Side-chain replacements in a minibinder against a Lar family restriction alleviation protein

A binder at this site had to cover greasy side chains on exposed strands while also accommodating the serines, aspartates and arginines around them. The target was a Lar family restriction alleviation protein from Eubacteriales, possibly a single domain of it, and the binder had 70 residues. All structures and changes in binding described here were computed, and none was measured.

Target sequence: MEELKACPFCSGKAVFKTICNSSSNHRVGFEFKIECEDCRAKLQKRYKVEFSLTDSGDINPLYDDRKRAVEEWNKRA

Starting binder sequence: GSSYERVFTVRVKSKSEAIRILRFLIRKLRLEGVAGKTKYRAEFIGKYARLILEKAPNSDNTYTIRIILN

Predicted complex (target, then binder):
Amino acid sequence: MEELKACPFCSGKAVFKTICNSSSNHRVGFEFKIECEDCRAKLQKRYKVEFSLTDSGDINPLYDDRKRAVEEWNKRA
Amino acid sequence: GSSYERVFTVRVKSKSEAIRILRFLIRKLRLEGVAGKTKYRAEFIGKYARLILEKAPNSDNTYTIRIILN
């Protein structure tokens, strides 16, 4: 997965920032955004990462927006 | 810097029990997101800790949970 580029406005560090825990009895997940740590510049878009477990205990991805979130942020950098 | 690592092995009776344990640990460690994920491994991150969940490929419902305090 490509790394987050520096903020296009202030060159500060961009991070994944959690909006909320979207977990339930059957799923583990988070909603997140990307924003600059220093100036708080952000995309308006919200992203999701979520998985379940199979009966054998394997990790089953349901949503994984992390790569897309990085790509969309880096278009602005 | 220095960090502390603790490792637990848990055998759970069901996937529901595994999810309950994860939700409890997410709350207690204030984990905020998932950094990496494969079929057998998920890594959770937060301000105060990281948690690595690993499932043995040939062992049903048995997980290693590694907690790394920041």

Every replacement was made in the binder, and each mutant was built on and compared with the running best, initially the starting design.

R41->Y changed a third-strand arginine that only grazed target I59. Upon this replacement, the complex was predicted to form far less readily. No reliable bound structure emerged, and the slight original contact did not explain so large a loss.

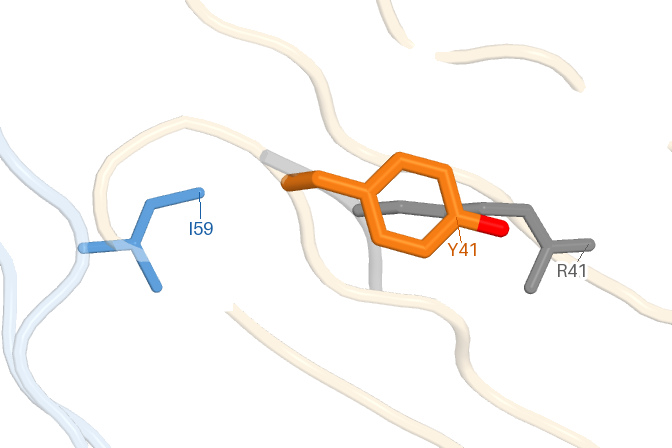
R41->Y is shown beside target I59, with the old side chain gray, the new one orange and the target residue blue. The close-ups each come from a single predicted structure, whose polar contacts are dashed; the text goes by what most predictions agree on, which may be fewer bonds.

A35->K lengthened a second-strand residue whose backbone hydrogen-bonded to target R66. In the prediction, this mutant looked like a step backward. Its placement was uncertain, but a positive charge so near the target arginine may have been repelled.

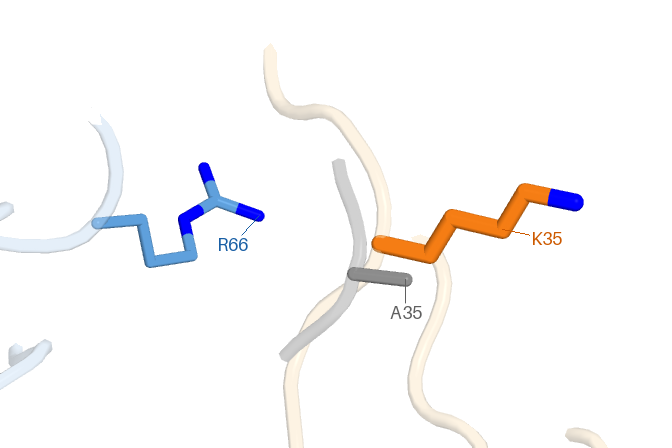
A35->K is shown with target R66.

L22->Y + A35->L altered a helix leucine resting on target V28 and the same alanine beside target R66. Were the binder to take on both, the expected result would be a large loss of binding. The mutant could not be placed with confidence. Either larger side chain might have crowded the interface.

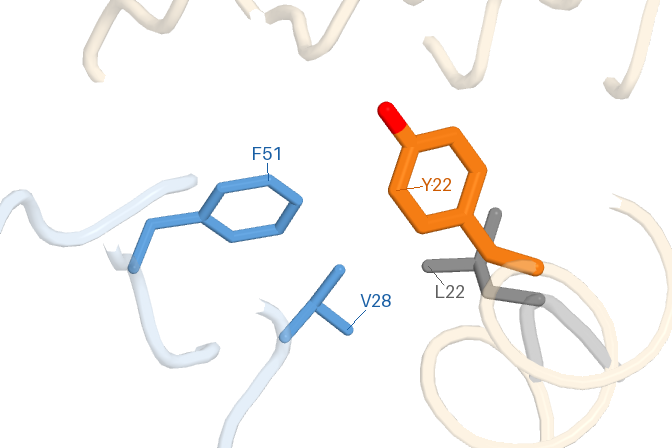
L22->Y is shown near target V28 and F51, with the mutant laid onto the earlier design's pose.

F44->L shrank a third-strand residue that lay against target V28, F30 and F51. The computed verdict was strongly stabilizing for binding, and the mutant became the running best. Leucine touched only target F51, so added contact could not account for the gain. The phenylalanine may have been too bulky to let the surrounding surfaces settle together.

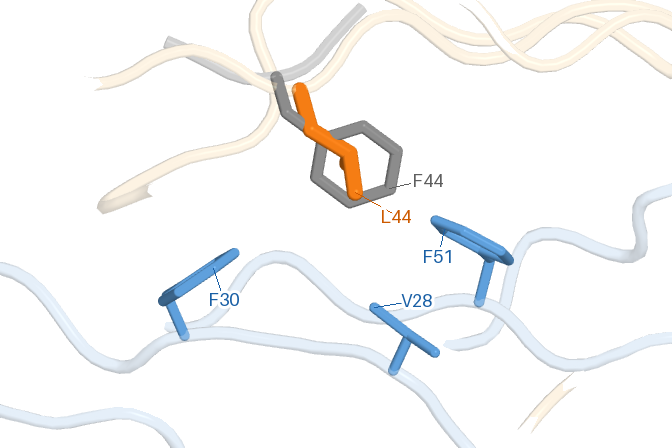
F44->L is shown with target V28, F30 and F51.

V34->F enlarged a second-strand valine that met target F30, V49 and F51 and hydrogen-bonded through its backbone to target R66. Upon this change, the modelled complex formed much less readily. The ring additionally reached target V28 and E50, and binder L53 met target F51, but the backbone bond was gone. Making room for the ring probably displaced the strand.

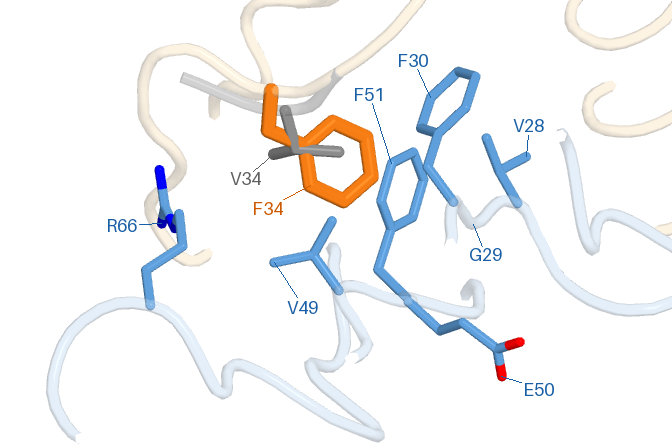
V34->F is shown among target V28, F30, V49, E50, F51 and R66.

In K15->Y + E32->D + L44->I, the original lysine touched target L53 and formed a salt bridge with target D55, the glutamate contacted target T18 and bonded to it through the backbone, and the leucine touched target F51. This mutant looked like a large step backward in predicted binding. Tyrosine lay against both of the lysine's partners without a salt bridge, aspartate preserved the glutamate's contacts, and isoleucine added target F30. The missing charge pair was a plausible cause, though it was not isolated.

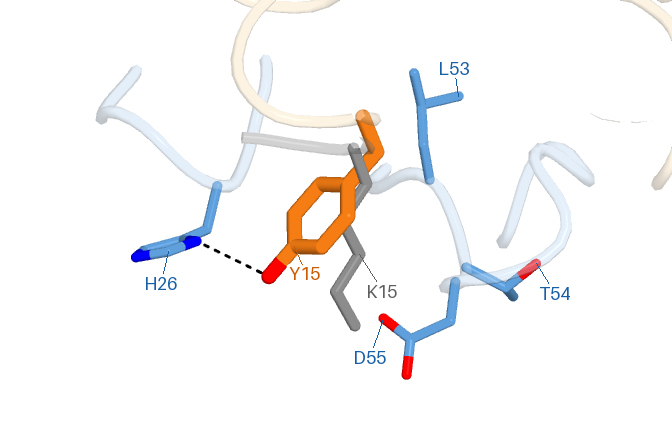
K15->Y is shown with target H26, L53, T54 and D55.

A18->I + E32->W + K39->E changed a helix alanine that brushed target L53, the glutamate at target T18, and a loop lysine that had a salt bridge to target D58 and a backbone hydrogen bond to target I59. Adopting all three was predicted to bring a severe loss of binding. No dependable complex was obtained. Repulsion between the new glutamate and target D58 seemed likely, although the two bulkier residues could also have contributed.

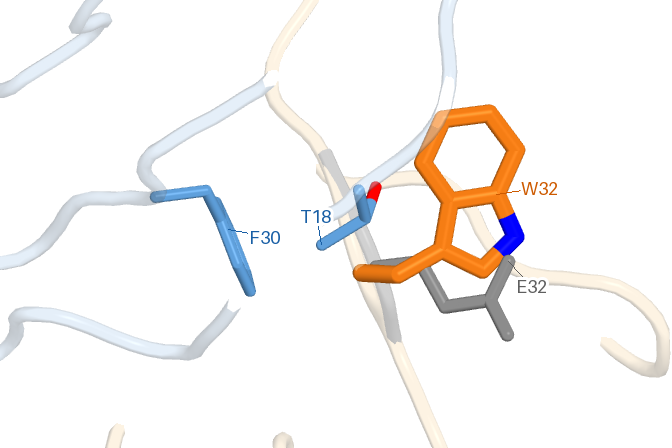
E32->W is shown near target T18 and F30, with the mutant superimposed on the earlier design's pose.

E32->Y + K39->L again changed the residues facing target T18 and target D58 and I59, respectively. The pair was computed to be strongly destabilizing for binding. Both backbone hydrogen bonds survived, but leucine lost all contact with target D58. Elsewhere, binder K55 gained a hydrogen bond to the backbone of target S56, and binder I19 left target R27. The loss of the lysine's contacts was the likelier cause, without clearing the tyrosine.

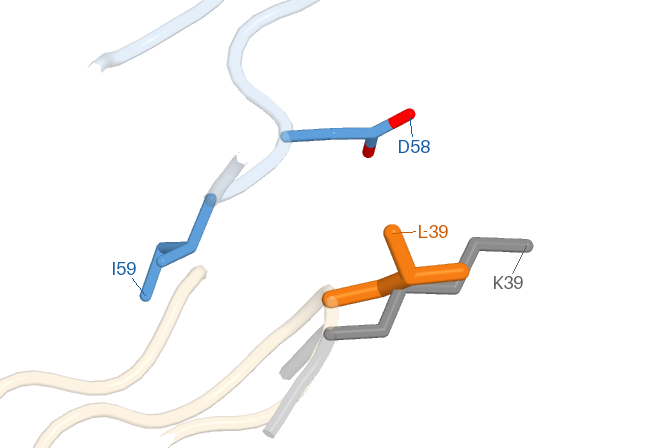
K39->L is shown with target D58 and I59.

R23->G removed a helix side chain that lay along target S23 and S24 and hydrogen-bonded to target N25. Upon its removal, the complex was expected to form less readily. Glycine scarcely reached target S23, although binder I26 picked up target N21. Reduced coverage of the target loop, or glycine's tendency to loosen a helix, could have been responsible.

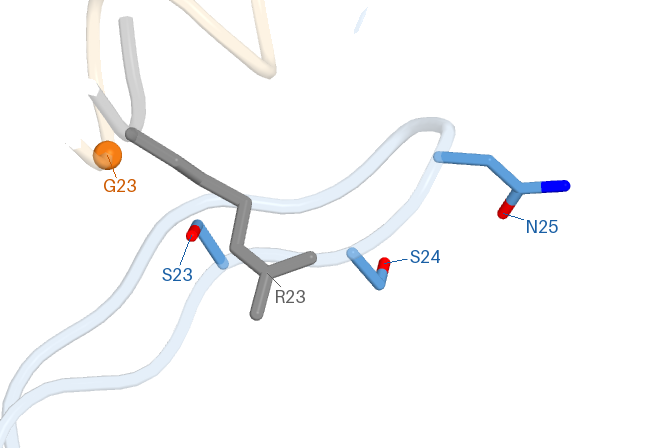
R23->G is shown with target S23, S24 and N25.

K37->M + D60->S replaced a second-strand lysine and a loop aspartate. The lysine rested on target F51 and P61 and paired with target D64, but sat close to the like charge of target R66; the aspartate touched target S56. The mutant looked like an improvement in predicted binding and became the running best. Methionine contacted target F51, I59, P61 and D64, serine stayed on target S56, and binder L53 reached target F51. Nonpolar packing and relief of repulsion may have outweighed the lost salt bridge, but neither replacement was tested alone.

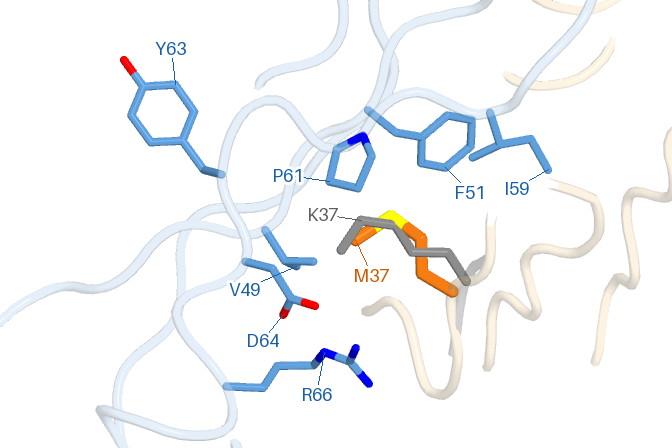
K37->M is shown among target F51, I59, P61, D64 and R66.

S60->K changed the new serine beside target S56. Were the binder to carry it, essentially no change in binding would be expected, and serine was retained. Lysine kept that contact and added a backbone hydrogen bond to target G57, suggesting a tolerant edge position where an extra bond mattered little.

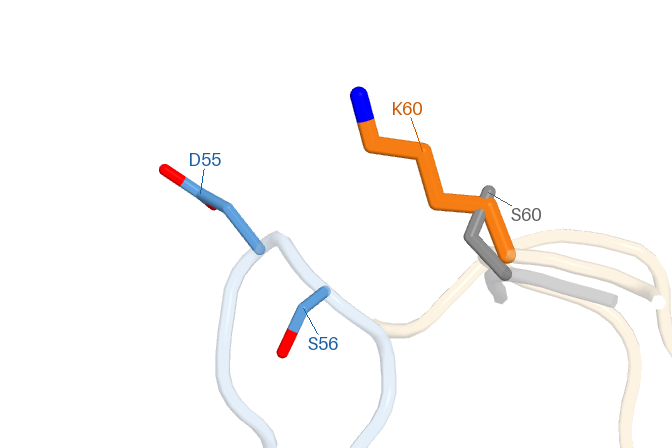
S60->K is shown with target D55 and S56.

K39->M + L53->W altered the loop lysine at target D58 and I59 and a fourth-strand leucine lying on target F51 and I59. The predicted verdict was strongly destabilizing. No trustworthy binding arrangement was found. Tryptophan may have overfilled its space, and methionine offered no positive charge to the acidic target loop.

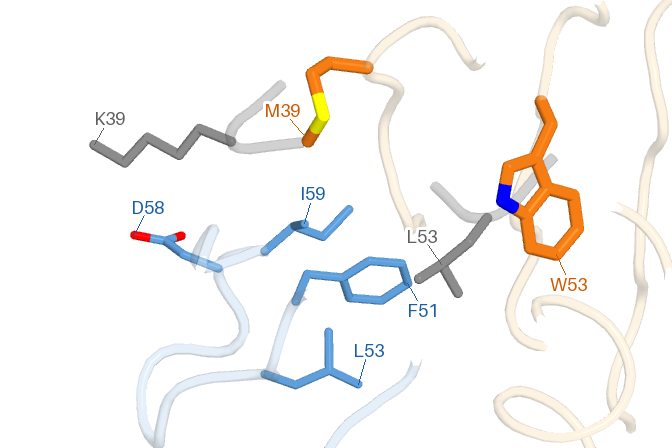
K39->M + L53->W is shown near target F51, L53, D58 and I59, with the mutant laid onto the earlier design's pose.

R23->I replaced the arginine that covered target S23 and S24 and hydrogen-bonded to target N25 and the S24 backbone. Upon this replacement, the modelled complex formed about as readily, and arginine was kept. Isoleucine still covered both serines but made neither hydrogen bond, and binder K55 traded its salt bridge with target D58 for simple contact. Together with the glycine result, this suggested that having a side chain against the loop mattered more than its polar bonds.

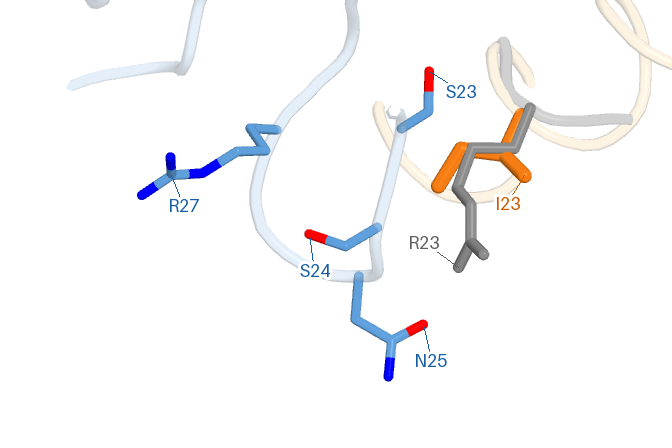
R23->I is shown with target S23, S24, N25 and R27.

I19->Y + L31->W + G33->V enlarged a helix isoleucine set against target N25, V28 and L53, a loop leucine that skimmed target F30, and a strand glycine lightly touching target T18 and F30. By computation, the mutant looked like a major step backward. Tyrosine spread further and hydrogen-bonded to the backbones of target H26 and L53, tryptophan settled on target F30, and valine made no lasting contact. Binder L22 and S60, however, lost their contacts with target F51 and S56, so the added bulk may have shifted the binder.

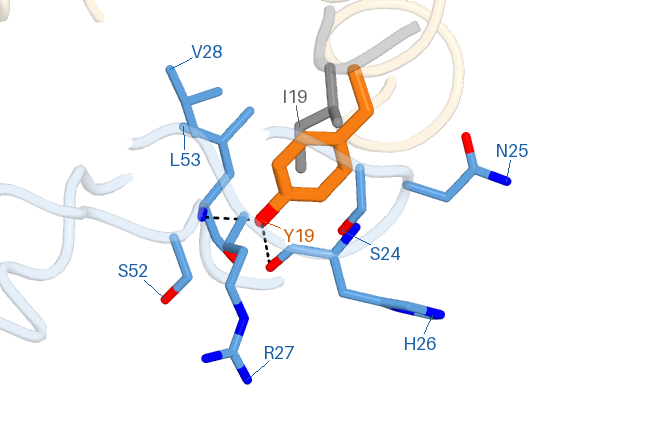
I19->Y is shown among target N25, H26, R27, V28, S52 and L53.

K39->H + A42->E changed the lysine at target D58 and I59 and a third-strand alanine facing target F51. Taking on both was predicted to cause a large loss of binding. The bound geometry remained unresolved. Burying a carboxylate against phenylalanine would be costly, and mostly neutral histidine may have been a poor substitute for lysine.

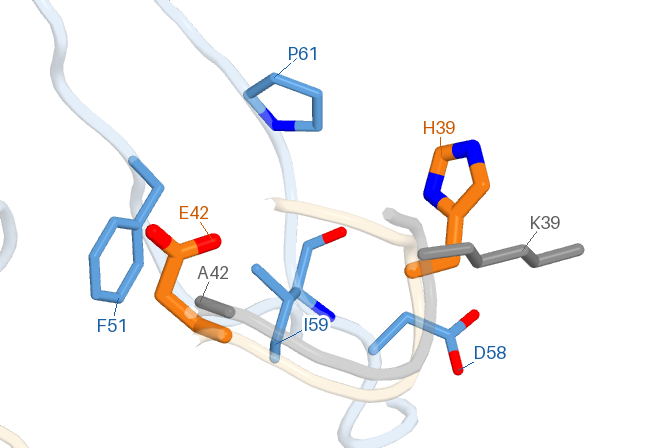
K39->H + A42->E is shown with target F51, D58, I59 and P61.

V34->I + Y40->K + L69->Y replaced the valine on target F30 and V49, a loop tyrosine that grazed target D58 and I59, and a fifth-strand leucine with no persistent target contact. The computed verdict was stabilizing for binding, and the mutant became the running best. Isoleucine extended to target V28 and F51, lysine formed a salt bridge with target D58, and the new tyrosine made no steady contact. Fuller packing and the charge pair were both plausible contributors, though their effects were not separated.

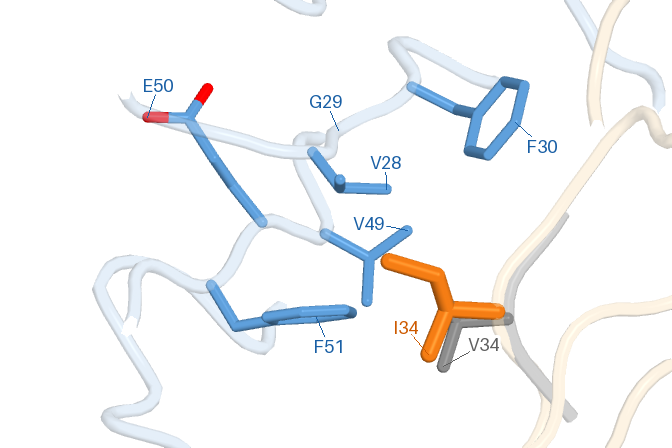
V34->I is shown among target V28, F30, V49 and F51.

The best design overall carried V34->I + K37->M + Y40->K + F44->L + D60->S + L69->Y. It was predicted to bind far better than the starting design, with a confidently modelled interface.

Final binder sequence: GSSYERVFTVRVKSKSEAIRILRFLIRKLRLEGIAGMTKKRAELIGKYARLILEKAPNSSNTYTIRIIYN

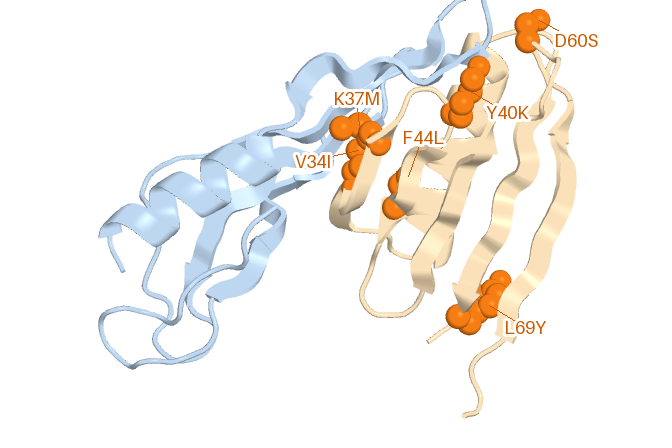
The whole final complex is shown with the target pale blue, the binder pale orange and the side chains that differ from the start as orange spheres.

The predictions favored covering the target's hydrophobic patch of V28, F30, V49, F51, I59 and P61 with nonaromatic, nonpolar side chains, supplied by binder I19, L22, I26, I34, M37, A42, L44 and L53. Fit appeared to matter more than the extent of contact: phenylalanine fared much worse than valine at binder position 34 and than leucine at position 44. At the rim, the favored design set binder K15 against target D55 and binder K39, K40 and K55 near target D58. It also kept backbone hydrogen bonds from binder E32, A35 and K39 to target T18, R66 and I59, respectively. Binder position 23 accepted arginine or isoleucine, and position 60 serine or lysine.

The predictions argued against glycine at binder position 23, tyrosine in place of binder R41 and, probably, positive charge near target R66. Less certainly, because the evidence came from combined replacements, they disfavored giving up binder K15 or K39, placing an acid against target F51, and adding large aromatic side chains at binder positions 19, 22 and 53.